Interviewer: The target is the RsiG-like domain-containing protein from an Acidimicrobiaceae bacterium.
Target sequence: MASLREEVAEVLSPSFIDDIGSISVEELRRRRDQAIHIESVVSYTRRLVQAMIDIAEASNATSDSSELIGELSEILSDGNPHSSAGRLVEVEISEEASLQADQFLQDSLAGPPSKSDRLAETEREISEMRQQLHSVLDLLSSELVEQYKNGRASVEGLLEDVRKG
Starting binder, our first reference: MSEDRRLRREALKYYVQVMDSDDKRLRAKVLKIVVIILELVKKNDPESFERARRLLARLERIVRRHRRR

Structure prediction before any mutation:
């Protein structure tokens, strides 16, 4: 399984977009779909890091963990529990992508200096990756629109691509 | 993966599901519960793990009710 860093590096390489004006519409769609997938994993990973930062800040703002544990009954006592077999609406990300995100974070947060500094740096890195991926997606989507204008793609194919991108 | 990593991951996952909600009180409640779970896991004893598991089950119900709204 390729690492998230390796897959991001492939999509962000200059060679990924240098020839988009000359490749087939089918290859252009494949690259756009690849970039969409990687962006979704990066966006999920970014949310995880942001959650970890929120948790760290909340833990620091609470000076006494015994006090929080003592508040537990008050926090939970808010009405009758509902006996429900309702379905969970889960985040739409594959198990493989979730493992990629976890591995990225394990590697990025390992070792010194402090975990707080590593969280901040990791959040900056993953946010920059996300921004760069959005730029690549914009270029691929714009080129797909140009293929329609030049008669190299069908109207039905263009509508599908616009809906994705 | 150790049980403490699993409990931490599950707690984190529930917060991720609500962190973008417009409901500020829900976000704060879920965040406090997650912090408590992580403190219980840090104690690293069987009684604290059992309390953390029970609290995760309640957290699951809270998050599920919110998504139905």
């Amino acid at each position: 399984m390729a690492s998230l860093r390796e897959e991001v590096a492939e999509v962000l390489s200059p060679s990924f977009i240098d020839d988009i004006g000359s490749i087939s519409v089918e290859e252009l769609r494949r690259r756009r779909d690849q970039a969409i997938h990687i962006e979704s994993v990066v966006s999920y990973t970014r949310r995880l890091v942001q959650a970890m930062i929120d948790i760290a800040e909340a833990s620091n703002a609470t000076s006494d963990s015994s006090e929080l544990i003592g508040e537990l009954s008050e926090i939970l006592s808010d009405g009758n529990p509902h006996s429900s077999a309702g379905r969970l609406v889960e985040v739409e990300i594959s198990e493989e992508a979730s493992l990629q995100a976890d591995q990225f974070l394990q590697d990025s947060l390992a070792g010194p200096p402090s975990k707080s500094d590593r969280l901040a740096e990791t959040e900056r890195e993953i946010s920059e990756m996300r921004q760069q991926l959005h730029s690549v997606l914009d270029l691929l989507s714009s080129e797909l629109v140009e293929q329609y204008k030049n008669g190299r793609a069908s109207v039905e194919g263009l509508l599908e691509d616009v809906r994705k991108g | 993966m150790s049980e403490d990593r699993r409990l931490r991951r599950e707690a984190l996952k529930y917060y991720v599901q609500v962190m973008d909600s417009d409901d500020k009180r829900l976000r704060a409640k879920v965040l406090k519960i997650v912090v408590i779970i992580l403190e219980l896991v840090k104690k690293n004893d069987p009684e604290s793990f059992e309390r953390a598991r029970r609290l995760l089950a309640r957290l699951e119900r809270i998050v599920r009710r919110h998504r139905r709204r």
Every structure and outcome discussed here is computed; none has been measured. The first variant carries Q17M and M19R in the binder's helix 1 and S21N in the loop after it. Any predicted binding benefit from these replacements?

Designer: Yes, a plain predicted benefit, and this variant becomes the reference. Met19 packed on the target's Arg47, Gln50 and Ala51; Arg19 packs on Gln50 and forms a salt bridge with the target's Asp54. Opposite charges probably suit that spot better than an oily side chain. Met17 gains a backbone-to-backbone hydrogen bond with Val89, and Asn21 packs on Gly86 and hydrogen-bonds to the backbone of Arg87. The pose also shifts, so the gain can't be assigned to one replacement.

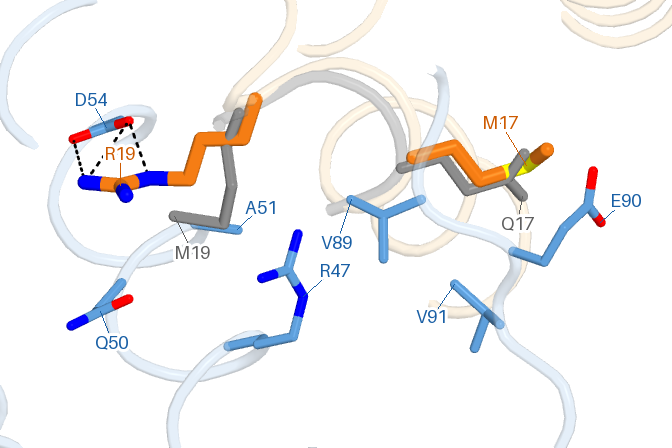
Q17M and M19R near the target's Gln50, Asp54 and Val89, with the old side chains gray, the new ones orange and the target blue. These views use one predicted model apiece and draw its polar contacts as dashes; some don't hold up in repeat predictions, and the text doesn't count them.

Interviewer: Next, D22T in that loop and L55W in helix 3. Claim: this variant is a better predicted binder than the reference. Agree or disagree?

Designer: Disagree; it is predicted to bind worse, so the reference stays. Leu55 packed on the target's Leu72, while Trp55 has no lasting target contact. Asp22 only grazed Ser84 and Gly86, and Thr22 loses even that. The bulkier tryptophan may not fit where leucine did, but the whole pose differs, and the two replacements aren't separated.

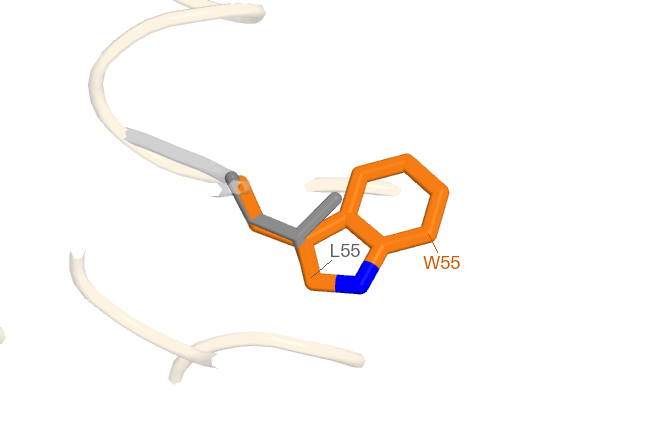
L55W, with the old binder laid onto the new pose; no target residue is close enough to be drawn.

Interviewer: L55W returns, now with L12Y in helix 1 and R68I in helix 3. Is the set tolerated without loss of predicted affinity?

Designer: No, some predicted affinity is lost, and the reference is kept. Leu12 packs on the target's Leu48, Ala51 and Met52. Tyr12 keeps Ala51 and Met52 and adds Ile55, but gives up Leu48. Trp55 does hold Leu72 this time, and residue 68 has no steady contact before or after. Tyrosine's extra size and polarity may suit this greasy patch less well, though L55W could share the blame.

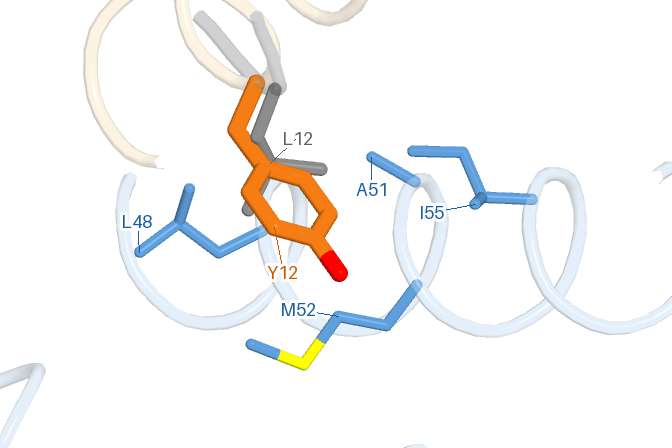
L12Y beside the target's Leu48, Ala51, Met52 and Ile55.

Interviewer: Now R9K and K13L, both in helix 1, with H66A in helix 3. Does this variant leave predicted binding intact?

Designer: Yes, and the prediction improves, so it becomes the new reference. Lys9 keeps Arg9's salt bridge with the target's Asp102, though the hydrogen bond to Ser98 is gone from this model. Lys13 packed on Val91; Leu13 packs on Tyr44 instead. His66 leaves Leu88, and Ala66 touches nothing steadily. Swapping a charged chain for a greasy one beside an aromatic ring is a plausible source of the gain, but the three replacements came together.

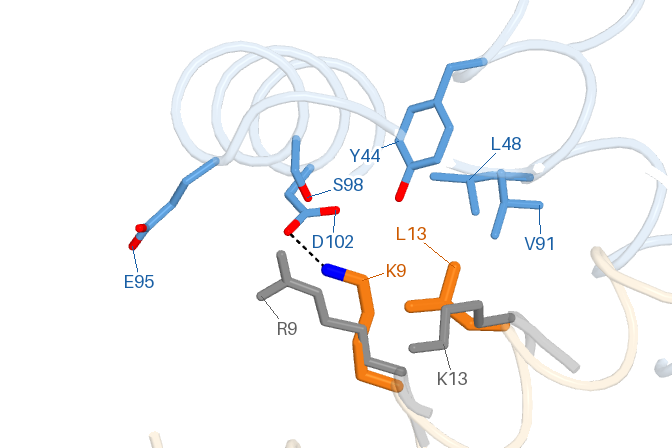
R9K and K13L near the target's Tyr44, Val91, Ser98 and Asp102.

Interviewer: Then L12V in helix 1 with R58A in helix 3. Any predicted binding penalty?

Designer: Yes, a penalty, so the reference holds. Leu12's contacts with the target's Leu48, Ala51 and Met52 give way to Val12 packing on Ile55 alone. Arg58 packed on Leu76, whereas Ala58 just brushes Ile75. Both new side chains are shorter, which probably costs contact. The shifted pose has compensations: Glu10 and Tyr14 pack on Val89, and the backbone of Val16 hydrogen-bonds to Arg47. They evidently don't make up the difference.

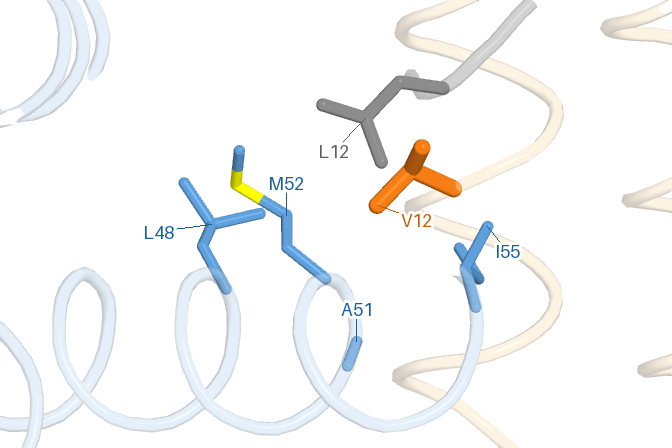
L12V beside the target's Leu48, Ala51, Met52 and Ile55.

Interviewer: Next come R19E in helix 1, K32R in helix 2 and R67H in helix 3. Rate the set on predicted binding: helps, hurts or neutral?

Designer: Neutral in the prediction, and the reference remains. That's surprising, because Glu19 loses the salt bridge and puts a negative charge near the target's negative Asp54. It does pack on Gln50 and Ala51. Lys32 packed on Ile75, but Arg32 has no steady contact; Arg67's faint touch on Glu90 also vanishes in His67. The binder sits in a different pose, and the contacts don't explain why the prediction holds level.

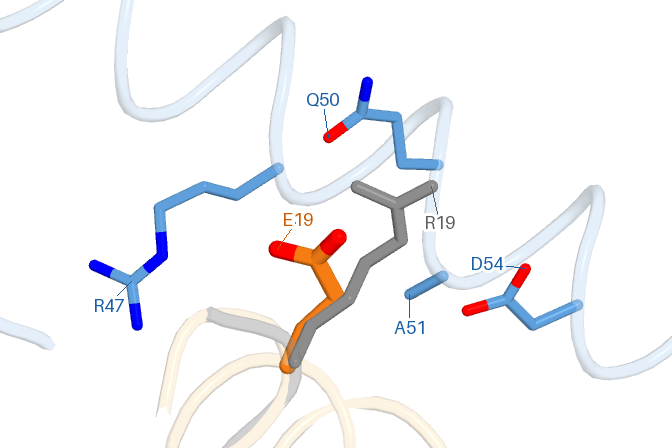
R19E near the target's Arg47, Gln50, Ala51 and Asp54, with the old binder laid onto the new pose.

Interviewer: R19E again, this time with Y15D in helix 1 and E39D in helix 2. Any predicted binding benefit?

Designer: None. It's a large predicted liability, and the reference stays. In the reference, Tyr15 packs on the target's Ala51 and Asp54 and hydrogen-bonds to Asp54, while Arg19 pairs with that same aspartate. Glu39 only skims Leu68. The model finds no trustworthy placement for the variant, so its new contacts can't be read. Losing the aromatic ring and adding negative charge near Asp54 is a likely problem.

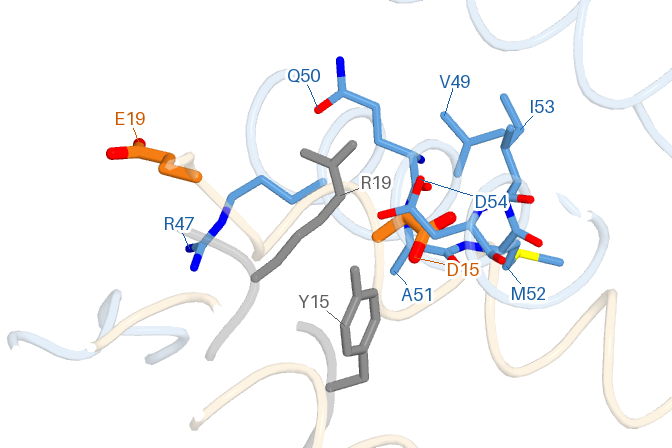
Y15D and R19E near the target's Gln50, Ala51 and Asp54, with the variant laid onto the earlier design's pose.

Interviewer: Y15D once more, with D20E in the loop and L55T in helix 3. Claim: this variant is predicted to outbind the reference. Agree or disagree?

Designer: Disagree; it is predicted to bind far worse, and the reference is unchanged. Again no dependable pose emerges. At stake are Tyr15's packing and hydrogen bond at the target's Asp54, and Leu55's packing on Leu72 and Leu76. Asp20 had no steady contact to lose. Threonine is smaller and more polar than leucine, so L55T may add to the damage, but nothing here separates it from Y15D.

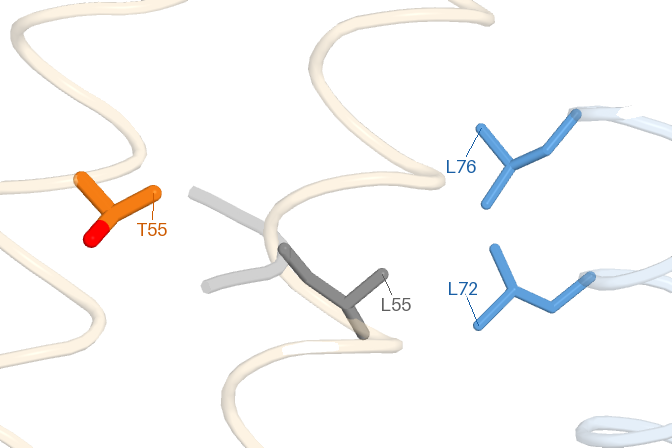
L55T near the target's Leu72 and Leu76, with the variant laid onto the earlier design's pose.

Interviewer: What about a positive charge at that position: Y15R, with K29I in helix 2 and R69N in the tail? Is it tolerated without loss of predicted affinity?

Designer: No, much of the predicted affinity is lost, and the reference stands. The model can't place this variant reliably either. Arginine could in principle attract the target's Asp54, so favorable charge evidently isn't enough; the missing aromatic ring is a likelier reason. Lys29 had no steady contact in this comparison, and Arg69 merely grazed Ser84.

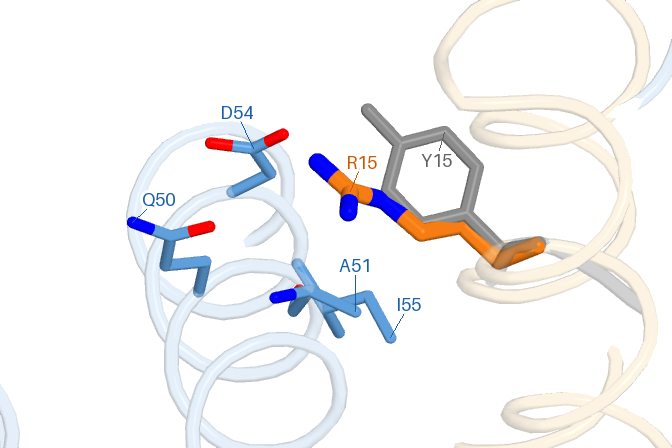
Y15R near the target's Gln50, Ala51, Asp54 and Ile55, with the variant laid onto the earlier design's pose.

Interviewer: Now Y15P in helix 1, with D20S and D22S in the loop. Does this leave predicted binding intact?

Designer: No, it severely impairs it in the prediction, so the reference is retained. Pro15 packs on the target's Ile55, but Tyr15's contacts with Ala51 and Asp54 are gone, hydrogen bond included. Leu12 also loses its packing on Ala51. Proline tends to disrupt helices, which may add to the loss of the tyrosine. The two loop positions make no steady contact before or after.

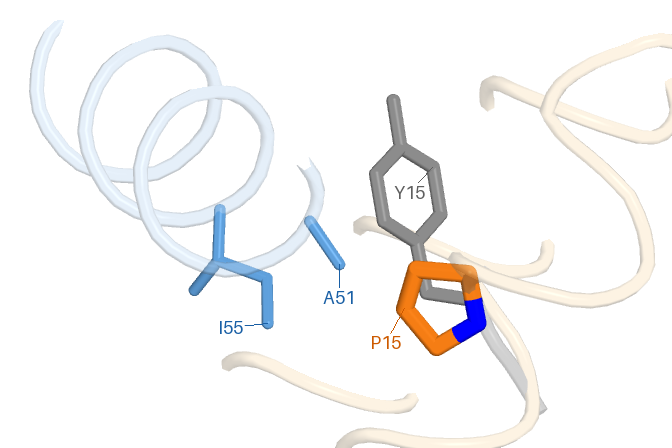
Y15P near the target's Ala51 and Ile55, with the old binder laid onto the new pose.

Interviewer: Next, V34A in helix 2 and R69Q in the tail. Any predicted binding penalty?

Designer: None; it's a predicted bonus, and this variant becomes the reference. Val34 packed on the target's Ile55, which Ala34 only grazes, but neighboring Val35 now packs there. Arg69's slight touch on Ser84 disappears in Gln69. Perhaps the smaller alanine makes room for Val35, though the gain can't be pinned on either replacement.

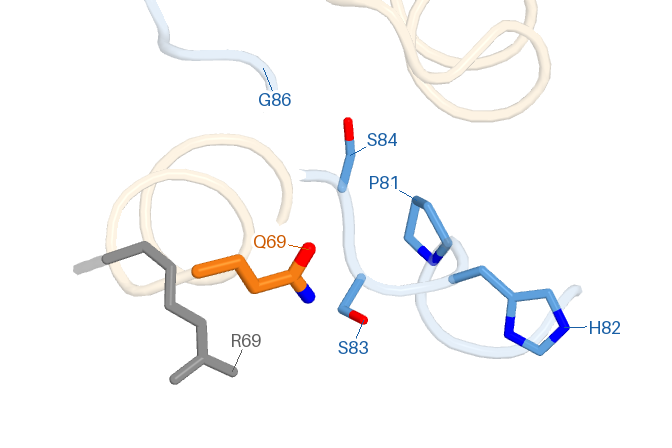
R69Q near the target's Pro81, His82, Ser83, Ser84 and Gly86.

Interviewer: K9R in helix 1, with L55A and A66Y in helix 3. Helpful, harmful or neutral for predicted binding?

Designer: Neutral, so the reference carries on. Arg9 keeps the salt bridge with the target's Asp102 but not Lys9's hydrogen bond to Ser98. Ala55 still packs on Leu72. Tyr66 gains a good deal: it packs on Ser83, Ser84 and Leu88 and hydrogen-bonds to the backbone of Ser83. Elsewhere, Lys32 packs on Leu68 and pairs with Glu71, and Glu39 packs on Ile69. More contacts, then, without a better prediction; the model doesn't show why.

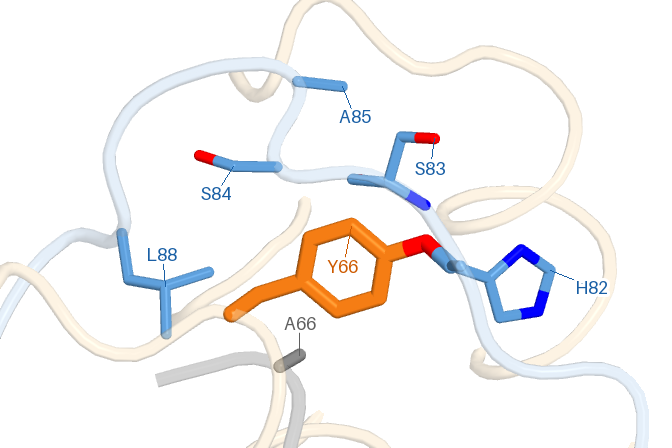
A66Y near the target's His82, Ser83, Ser84 and Leu88.

Interviewer: Then Y15K in helix 1, with I33M and E39S in helix 2. Any predicted binding benefit?

Designer: None; it's a heavy predicted liability, and the reference stays put. Lys15 has no steady contact where Tyr15 packed on the target's Ala51 and Asp54. Ile33 packed on Ile75, but Met33 doesn't. Ser39 packs on Val89, where Glu39 packed on Ser65. As with arginine, a positive charge doesn't appear to replace tyrosine's ring, although the pose differs and three replacements are mixed.

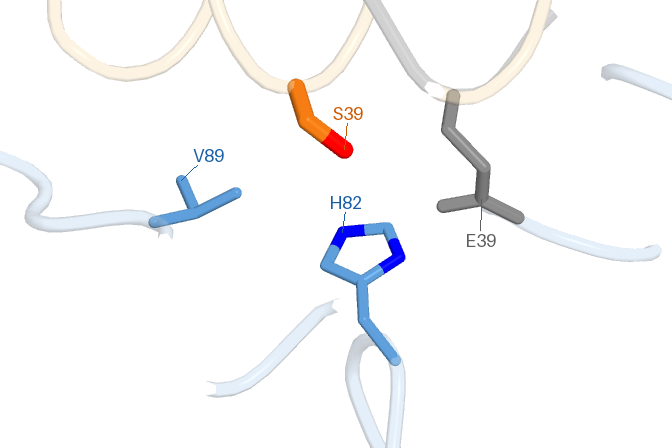
E39S near the target's His82 and Val89, with the old binder laid onto the new pose.

Interviewer: D22N in the loop, L26F in helix 2 and L55Y in helix 3. Claim: this variant is a better predicted binder than the reference. Agree or disagree?

Designer: Disagree; the two are predicted to be about equal, and the reference is kept. Tyr55 packs on the target's Leu72 and Leu76, where Leu55 reached only Leu72. Phe26 packs on His82, where Leu26 brushed Pro81 and Leu88. Residue 22 makes only passing contact either way. Leu13 gains Val91, but Glu39 loses Ser65. The gains and losses may simply offset.

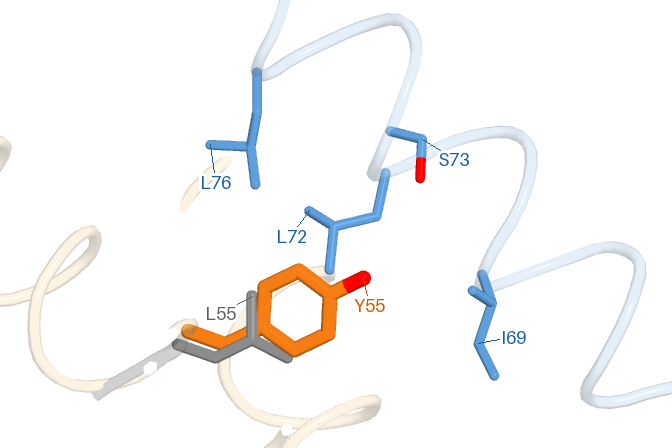
L55Y near the target's Ile69, Leu72, Ser73 and Leu76.

Interviewer: Suppose the ring at position 15 is kept but enlarged: Y15W, with D23G in the loop and R65M in helix 3. Is that tolerated without loss of predicted affinity?

Designer: No, the predicted loss is large, and the reference remains. Yet Trp15 keeps the packing on the target's Ala51 and Asp54 and the hydrogen bond to Asp54, and even adds Ile55. The losses lie elsewhere: Met17's backbone hydrogen bond with Val89, Val18's packing on Leu88 and Asn21's on Gly86. Asp23's faint touches go too, while Met65 barely meets Pro81. Tryptophan's extra bulk may disturb the fit, but the contacts at position 15 don't show it.

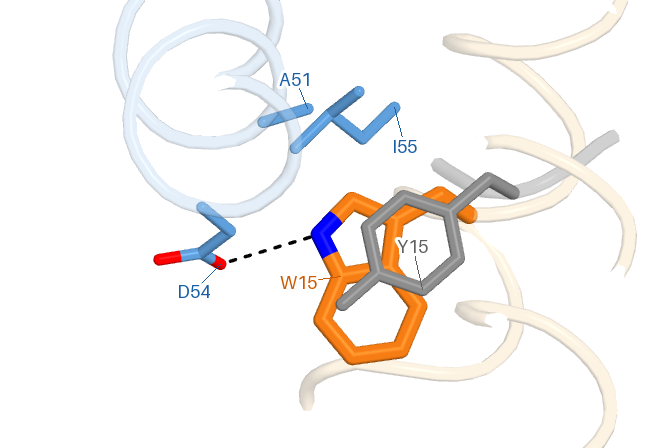
Y15W near the target's Ala51, Asp54 and Ile55.

Interviewer: K29Q and V35A, both in helix 2. Does this leave predicted binding intact?

Designer: Yes, essentially untouched in the prediction, so the reference doesn't change. Lys29 packs on the target's Ile75 and hydrogen-bonds to the backbone of Asp78; Gln29 hydrogen-bonds to the backbone of Ile75 instead. Val35 packs on Ile55, Ser59 and Leu68, which the smaller Ala35 only skims. Leu13 picks up Val91, which may help balance the account.

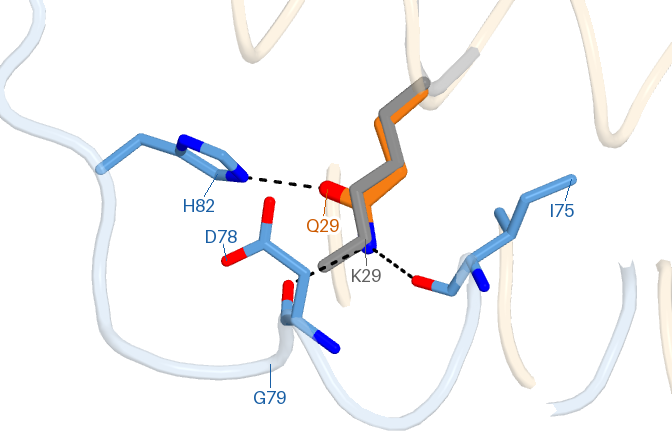
K29Q near the target's Ile75, Asp78, Gly79 and His82.

Interviewer: And L26A, L31V and V35I, all in helix 2. Any predicted binding penalty?

Designer: Yes, a penalty, and the reference stays. Leu31 packs on the target's Asp54, Ile55 and Ala58, but the shorter Val31 barely meets Ala58, a likely cost. Ile35 packs on Ala58 and Ser59 but gives up Ile55 and Leu68. Leu26's light touches vanish. The pose shifts, losing Met17's, Val18's and Asn21's contacts with Val89, Leu88 and Gly86, while Lys32 gains a salt bridge with Glu71. The replacements can't be judged separately.

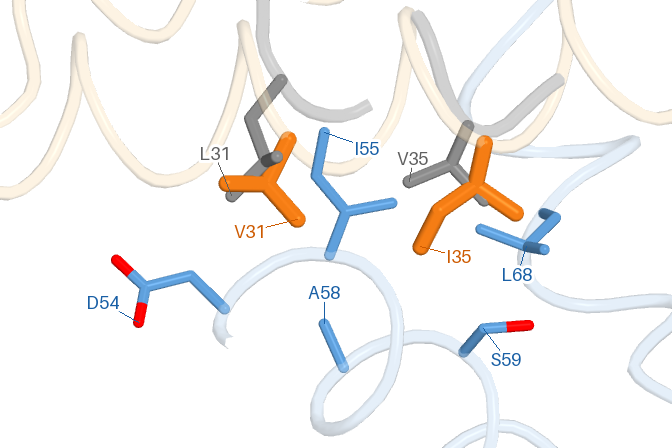
L31V and V35I near the target's Asp54, Ile55, Ala58, Ser59 and Leu68.

Interviewer: Which design finishes as the overall best?

Designer: The one carrying V34A and R69Q on top of the earlier accepted replacements. It is predicted to bind far better than the starting design.
Final binder: MSEDRRLRKEALLYYVMVRDNDDKRLRAKVLKIAVIILELVKKNDPESFERARRLLARLERIVRRARRQ

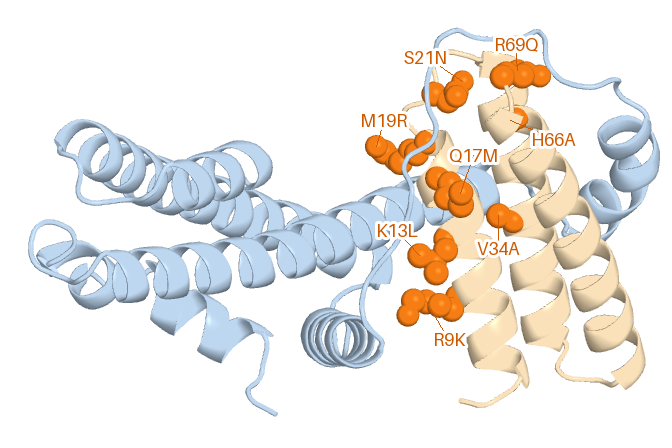
The whole final complex, with the target pale blue, the binder pale orange and the side chains that differ from the start as orange spheres.

Interviewer: So what does this target want from a binder?

Designer: The predictions favor tyrosine at position 15, against the target's Ala51 and Asp54. Aspartate, arginine, lysine, proline and tryptophan all coincide with large predicted losses there, though always alongside other replacements. They also favor leucine at 12, facing Leu48, Ala51 and Met52; both tyrosine and valine accompany worse predictions.

Around these, a positive side chain at 9 suits Asp102, and leucine at 13 suits Tyr44. Arginine at 19 can pair with Asp54, but one variant with glutamate there holds level, so that salt bridge looks useful rather than essential. In helix 2, leucine at 31 seems worth keeping for Ile55 and Ala58. Position 35 accepts valine or alanine, and 29 accepts lysine or glutamine.

At 55, leucine, alanine and tyrosine all appear workable near Leu72, while both variants with tryptophan are predicted to be worse. The main things to avoid are disturbing Tyr15, resizing Leu12, and assuming that extra contacts, such as those of Tyr66, mean stronger predicted binding.